# Recognition of a YodL domain-containing protein by a nanobody

The target, a YodL domain-containing protein from Oscillospiraceae (possibly one domain of it): MASLLDPQRRKQRFLLYQLELDEQNAIPFAFKDVEALKKAGYEQPPAAQYRLVWTGEIYCPTEQSDAEVLKRLFSDFSEELPEGCCGRQIALSDVIELDHEPKRTYYYVSGQNDFRQVRFSPMLAKKDRPEGI

The starting nanobody: QVQLVQSGGGLVQAGGSLRLSCAASVRLDNGWLLGWYRQAPGKQRELVADIIGRGVTDYADSGKGRFTISRDNAKNTVYLQMNRLKPEDTAVYYCHAINIRRPSEQAWGQGTQVTVSS

Structure prediction before any mutation:
């Protein structure tokens, strides 16, 4: 959607979902590519094992592709925790939602330059804060 | 920054055993996912085994029943015991560590060649 101030730019909203992990249980595909997900028996990421940890926006060229947006997000936030994020840095096994109103697309982070479109049921993911305060 | 230094490996006849070691420069507590991977010539790097916490493990089918991952917290070291080795196990083996709460904290070891002759 083009901006009134710069019609060649748009606002891209995104949501970040991350696996809920603990030291007591391994999730076999945590921090691994899409092949590890399939080997663990999942055709699609199991949304019930995920938590919504961040909602953000970026401004980008109106014609910029999803792949270019995702590369930028990974580059910006794999080393630093995003402001307002209640999870961890972007990493393999994360799911990123891009909002193309009215359509939403979901991508499994399989690598630094490897984002695989997947089916994902956001209603099944946890959306409350993982800790009290 | 975590650094991983590998030892072990080498040439062994089929049916033999090797133990790979990987020592970390920082203390790795139970919040680190530790793994062994291998890469044969012309193939993609593949997971062999990983371990988290006090001993929750996962193994690739190719080495299941023959390979054992373990850790020694006192020595800050992860091991891969490889038994009944086959020529198909020939590869460069890499250890990997990643902090599950801060995944930008991760590292690969330098790699060690394992060669299994028939």
């Amino acid at each position: 959607m083009a901006s009134l101030l710069d019609p060649q730019r748009r606002k891209q909203r995104f949501l970040l979902y991350q696996l809920e992990l603990d030291e007591q249980n391994a999730i076999p595909f945590a921090f691994k590519d899409v092949e590890a997900l399939k080997k663990a028996g999942y055709e699609q990421p199991p949304a019930a094992q995920y938590r919504l940890v961040w909602t953000g926006e970026i401004y980008c060229p109106t014609e910029q592709s999803d792949a270019e947006v995702l590369k930028r997000l990974f580059s910006d936030f794999s080393e630093e925790l995003p402001e307002g994020c209640c999870g961890r840095q972007i990493a393999l096994s994360d799911v990123i939602e891009l909002d193309h109103e009215p359509k939403r697309t979901y991508y499994y982070v399989s690598g630094q330059n490897d984002f695989r479109q997947v089916r994902f049921s956001p209603m099944l993911a946890k959306k409350d804060r993982p800790e009290g305060i | 920054q975590v650094q991983l230094v590998q030892s072990g490996g080498g040439l062994v006849q089929a049916g033999g055993s090797l133990r790979l070691s990987c020592a970390a420069s920082v203390r790795l507590d139970n919040g680190w996912l530790l793994g062994w991977y291998r890469q044969a010539p012309g193939k993609q790097r593949e997971l062999v085994a990983d371990i988290i916490g006090r001993g929750v493990t996962d193994y690739a089918d190719s080495g299941k029943g023959r390979f054992t991952i373990s850790r020694d917290n006192a020595k800050n070291t992860v091991y891969l015991q490889m038994n009944r080795l086959k020529p198909e196990d020939t590869a460069v083996y890499y250890c990997h560590a990643i902090n599950i709460r801060r995944p930008s904290e991760q590292a690969w070891g330098q790699g060690t060649q394992v060669t299994v002759s028939s």

Residues are numbered sequentially along each chain, not by an antibody scheme. The site lies in the target's loops. The binder's CDR3 sets I98, I100 and P103 against target F31, while S104 hydrogen-bonds to target Q89. Salt bridges join binder R101 to target E23 and binder D50 to target K32, and CDR2 rests on target A26.

All structures are computed, and changes in binding reflect a prediction model's assessment of each interface, not measurement.

## CDR2 beside target A26

I52->Y, in CDR2, gives a predicted binder about as good as the start, which remains the current lead. Tyrosine rests on target A26 just as isoleucine does, so the position appears to accept a ring without profiting from it.

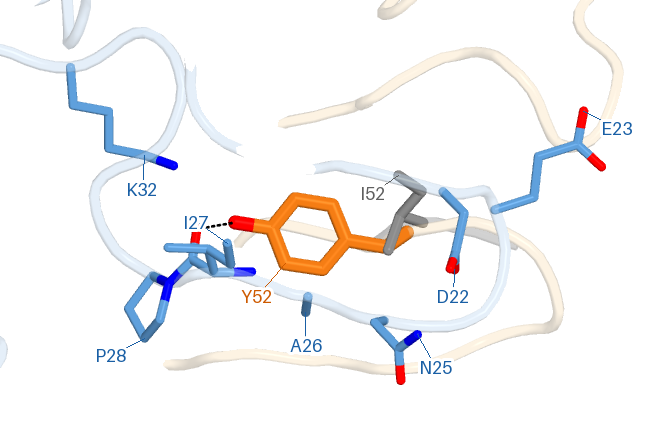
I52->Y near target A26 and P28, with the old side chain gray, the new one orange and target residues blue. These views use one predicted model apiece and draw its polar contacts as dashes; the text goes by what most predictions agree on, which may be fewer bonds.

## CDR3 around target Q89, with CDR1

Combining G31->N in CDR1 with P103->W in CDR3 makes a far poorer predicted binder. G31 only grazes target E23, whereas P103 nestles among target F31, R88, Q89 and A91. The variant cannot be placed with confidence. Tryptophan may be too bulky here, though the replacements are not tested separately.

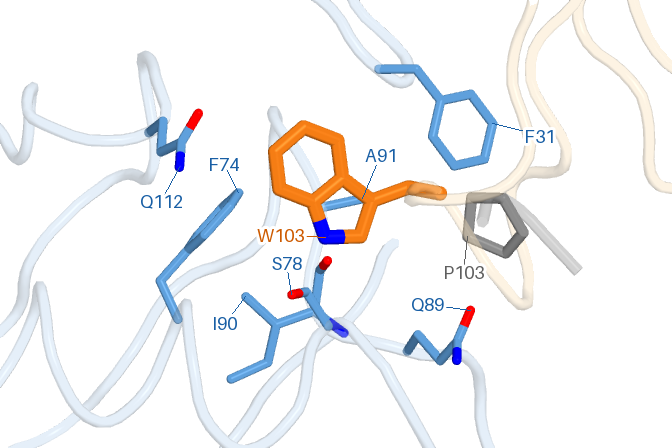
P103->W among target F31, Q89 and A91.

S104->Y, in CDR3, also yields a far poorer predicted binder. Serine lies against target E79 and hydrogen-bonds to Q89; with tyrosine, no reliable pose emerges. A large ring probably cannot put its hydroxyl where serine does.

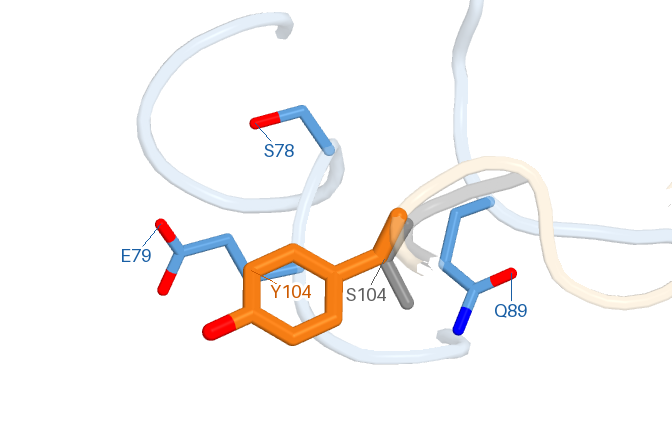
S104->Y beside target S78, E79 and Q89.

## CDR2 along target Q24 to P28

With V56->I and D58->M in CDR2, the nanobody is a better predicted binder and becomes the current lead. I56 keeps valine's contact with target A26 and also reaches Q24. M58 lies against target A26 and P28, where aspartate only brushes P28. Added nonpolar contact plausibly helps, but neither replacement can take the credit alone.

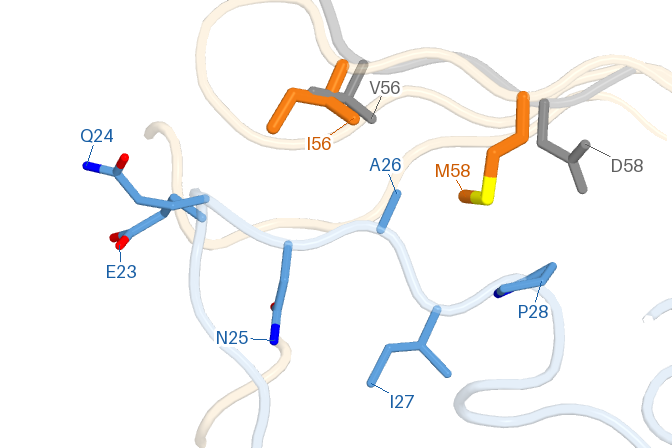
V56->I and D58->M along target Q24, A26 and P28.

## CDR1 and its neighbouring loops

The variant carrying N30->S in CDR1 and P103->K in CDR3 is a far poorer predicted binder than the current lead. Position 30 loses target E23, and K103 leaves proline's niche to skim target E131 and G132. The nanobody shifts, bringing framework Q44 onto target G111 and Q112, while binder I56, I100 and S104 lose their links to target A26, F31 and Q89, respectively. A long, charged lysine may be unable to stand in for the compact proline.

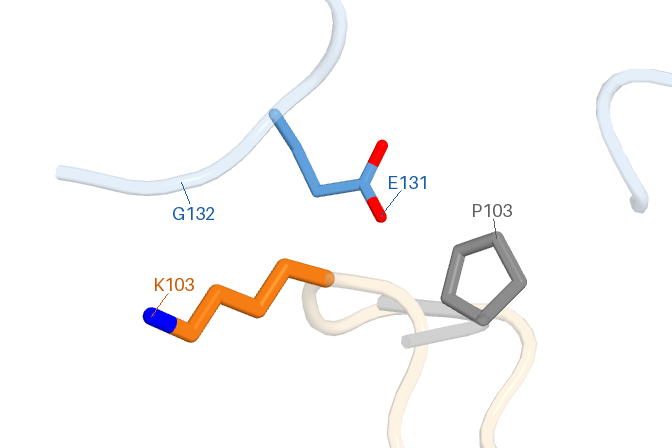
P103->K near target E131 and G132, with the old binder laid onto the new pose.

G31->S, in CDR1, leaves predicted binding essentially unchanged and is not kept. Like glycine, serine hardly meets target E23, which suggests a peripheral position.

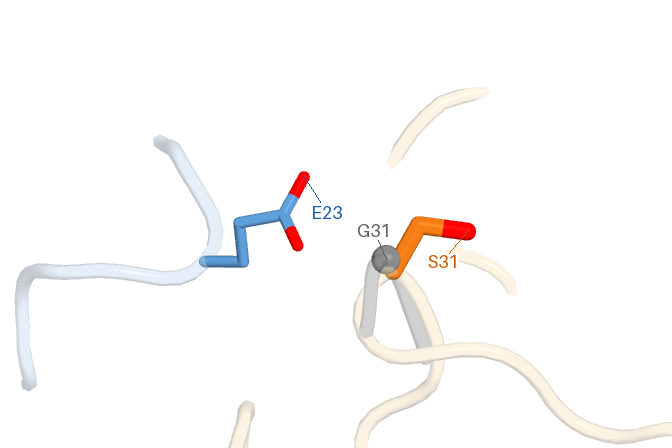
G31->S beside target E23.

A poorer predicted binder results from N30->Y in CDR1 together with G53->L in CDR2. Tyrosine gives up asparagine's contact with target E23. Leucine meets target D22, where glycine only grazes E23, and binder S104 gains a backbone hydrogen bond to target Q89. These gains seem insufficient, perhaps because leucine is an unsuitable partner for an acidic residue.

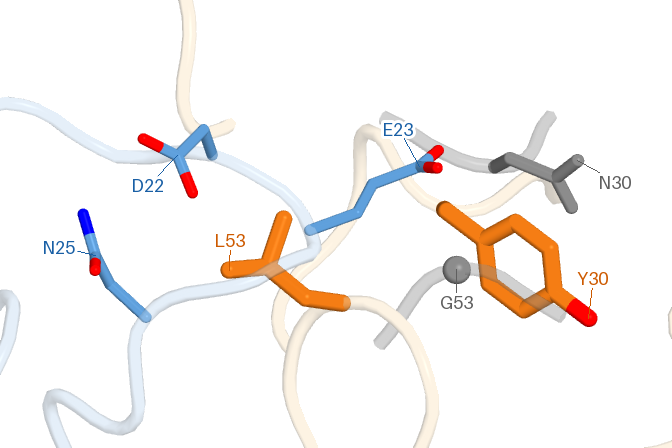
G53->L and N30->Y near target D22, E23 and N25.

## The surface around target F31, K32 and Q89

L33->P in CDR1 and D50->R in CDR2 produce a far poorer predicted binder, with no dependable pose. In the current lead, L33 lightly touches target A30, F31 and K32, and D50 pairs with that lysine. Arginine would set like charges together, while proline could distort the backbone; either might account for the loss.

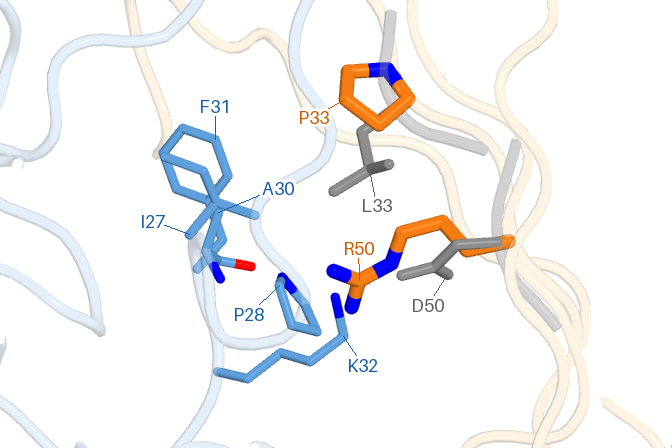
D50->R and L33->P near target F31 and K32, with the variant laid onto the earlier pose.

When I100->D accompanies P103->H in CDR3, the nanobody is a much poorer predicted binder. I100 normally covers target L21, D22 and F31, and P103 shares the F31 ring. The variant has no trustworthy placement. Aspartate would bring charge to a nonpolar patch beside acidic target D22, and histidine may fit proline's space badly.

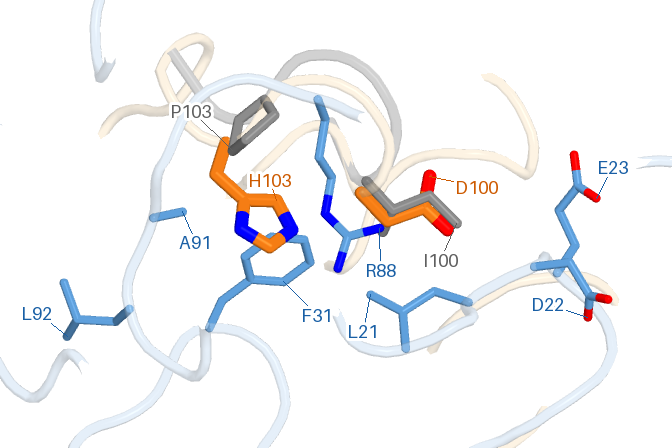
I100->D and P103->H near target L21, F31 and R88, with the variant laid onto the earlier pose.

S104->R, in CDR3, makes a far poorer predicted binder. Arginine might seem a natural partner for nearby target E79, yet exchanging the serine that hydrogen-bonds to target Q89 leaves no convincing pose. As with tyrosine, size is a likely obstacle.

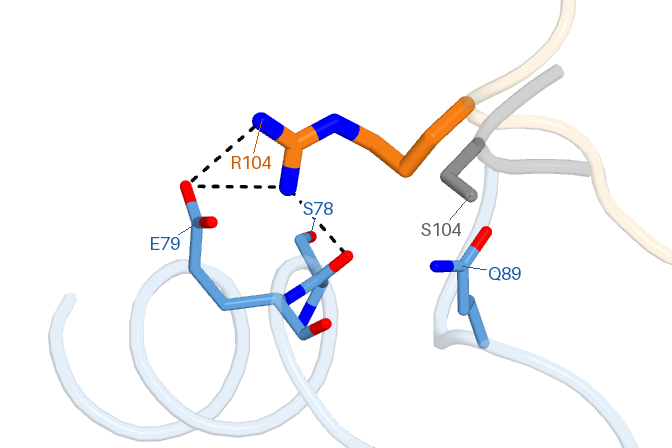
S104->R beside target S78, E79 and Q89.

The CDR3 pair I98->L and I100->L gives a far poorer predicted binder. Both isoleucines lean on target F31, with I100 also reaching L21 and D22, but the leucine variant cannot be positioned reliably. Since leucine matches isoleucine in size and nonpolar character, the position of the branch appears to matter at one or both sites.

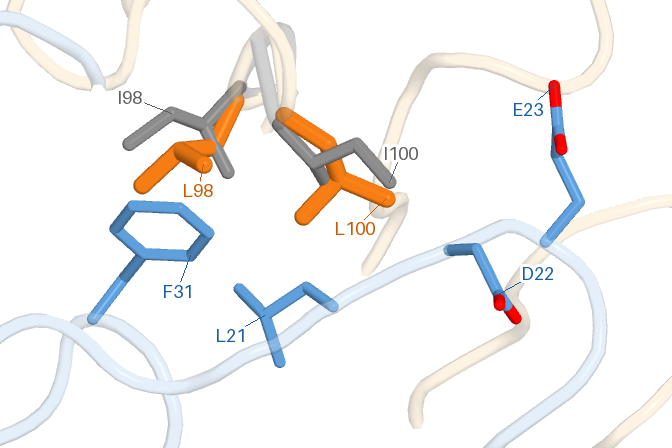
I98->L and I100->L near target L21 and F31, with the variant laid onto the earlier pose.

On its own, I100->V in CDR3 yields a far poorer predicted binder. Valine keeps target F31 but loses L21 and D22, the pose moves, and binder N30 parts from target E23. Valine branches as isoleucine does but is one carbon smaller, so reach seems important too.

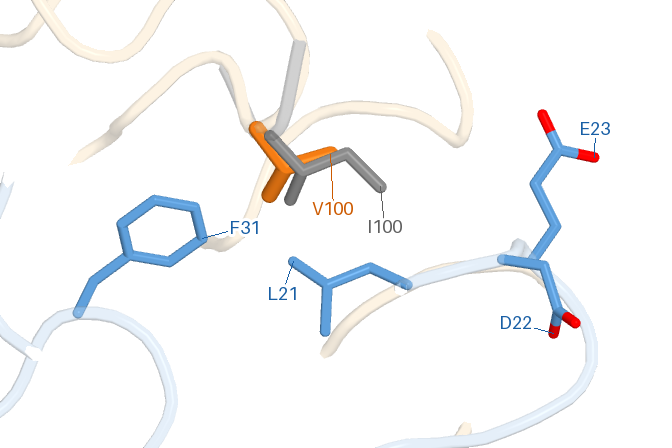
I100->V beside target L21, D22 and F31.

Pairing I100->V with S104->V in CDR3 again gives a far poorer predicted binder, this time without a credible pose. Valine at 104 lacks the hydroxyl with which serine can bond to target Q89. Its share of the loss is unclear, because shortening I100 is already damaging.

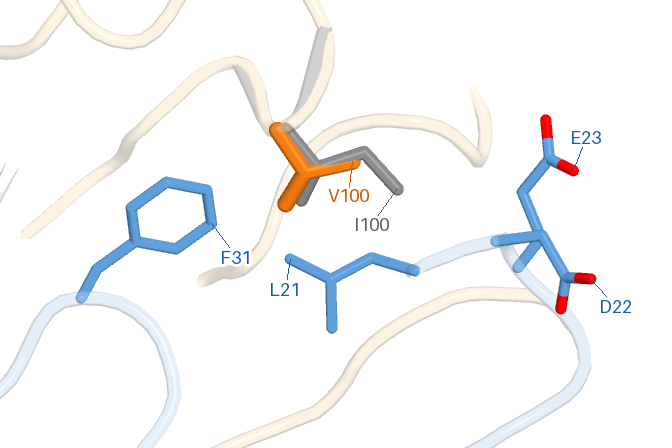
I100->V near target L21, D22 and F31, with the variant laid onto the earlier pose.

## The flanks of the site in CDR2 and CDR3

The CDR2 variant with I52->F and M58->D is a poorer predicted binder. Phenylalanine presses on target D22 and E23, which I52 only skims in the current lead, and binder I56 gains target N25. The restored aspartate, however, loses methionine's contact with target A26 and scarcely reaches P28. This points toward position 58, though a ring against acidic residues may also carry a cost.

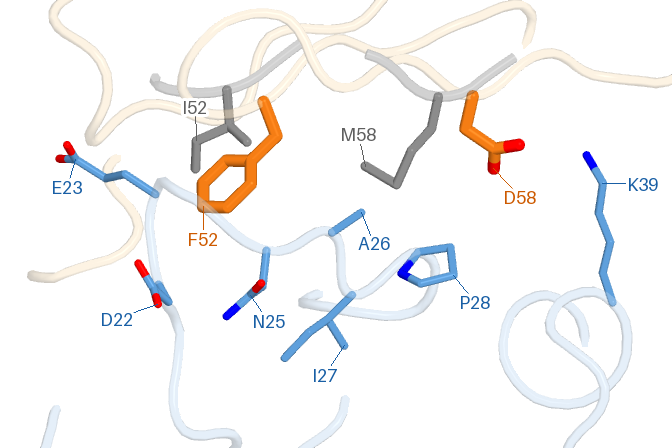
I52->F and M58->D near target D22, E23, A26 and P28.

R102->Y, in CDR3, results in a far poorer predicted binder. Arginine hardly touches target Q89, whereas tyrosine lies against L81 and Q89. Binder R101 gains contact with target L81 and a backbone hydrogen bond to Q89, and binder I56 reaches target E23. Meanwhile, binder N30 loses target E23 and binder P103 loses target R88. This exchange of contacts does not readily explain so large a decline.

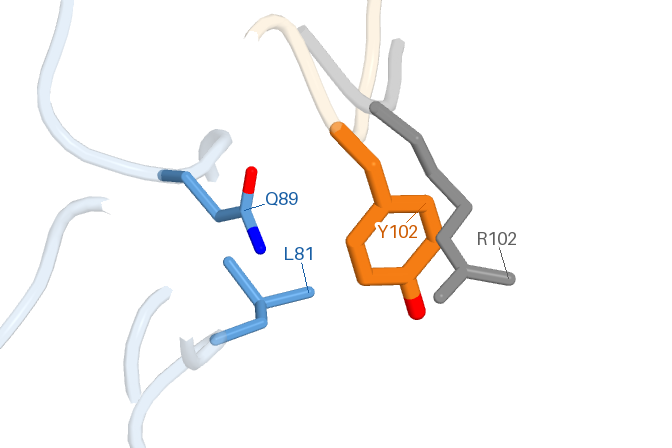
R102->Y beside target L81 and Q89.

M58->Q, in CDR2, gives a better predicted binder, which becomes the current lead. Glutamine gives up methionine's contact with target A26 but stays against P28 and hydrogen-bonds to its backbone. It seems to combine methionine's reach with a hydrogen-bond donor that both methionine and aspartate lack.

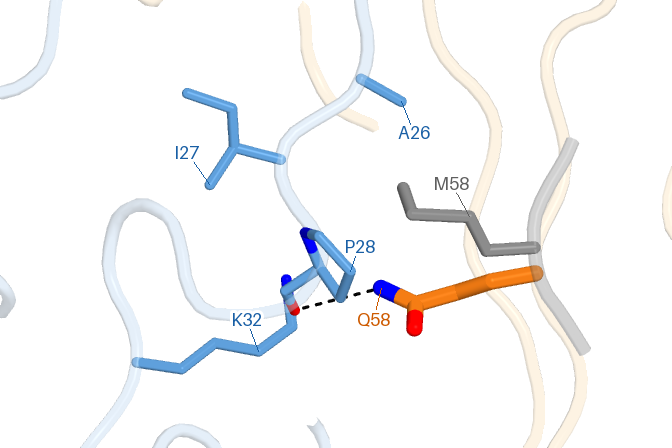
M58->Q near target A26, I27 and P28.

With R54->I in CDR2, the variant is a far poorer predicted binder than the new lead. Arginine only brushes target E23, and isoleucine makes no lasting contact. Even so, the pose shifts, binder R101 loses its salt bridge to target E23, and binder S104 no longer rests against target Q89. The positive charge may help orient the nanobody near this acidic loop, although direct contacts do not establish that.

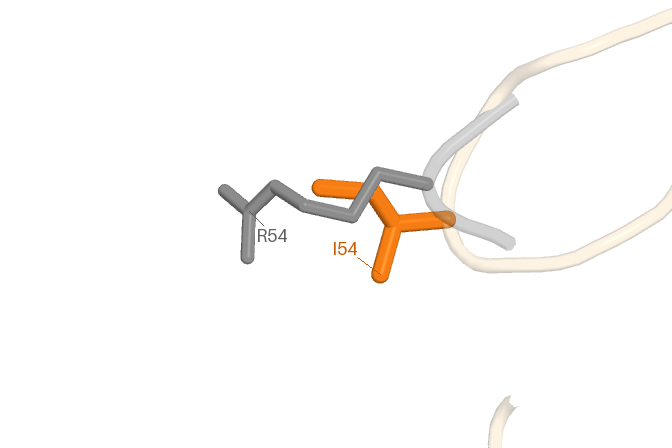
R54->I with the old binder laid onto the new pose and no target residue close enough to draw.

## The interface as a whole

The best design overall: QVQLVQSGGGLVQAGGSLRLSCAASVRLDNGWLLGWYRQAPGKQRELVADIIGRGITQYADSGKGRFTISRDNAKNTVYLQMNRLKPEDTAVYYCHAINIRRPSEQAWGQGTQVTVSS

It differs from the start by V56->I and D58->Q and is a far better predicted binder, with a confidently modelled interface.

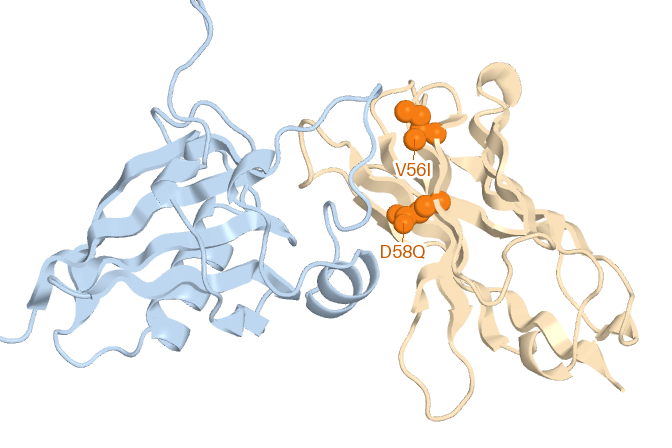
The final complex, with the target pale blue, the binder pale orange and the side chains from V56->I and D58->Q as orange spheres.

The predictions favor a closely fitted CDR3: isoleucines at 98 and 100 and proline at 103 around target F31, with a small, hydrogen-bonding serine at 104 for target Q89. They also favor keeping complementary charges, binder D50 for target K32 and binder R101 for target E23, with framework L47 resting on that same lysine. The gains lie in CDR2, where isoleucine at 56 spans target Q24 and A26 and, most clearly, a long, neutral hydrogen-bond donor at 58 reaches the backbone of target P28.

They disfavor bulky residues at 104 and even a slight shortening of I100, and every combination that replaces P103 or D50 fares badly. Tyrosine at 52 and serine at 31 are tolerated without benefit. R54 and R102 are best retained: each makes little direct contact, yet the replacement tried at either position gives a far poorer predicted binder.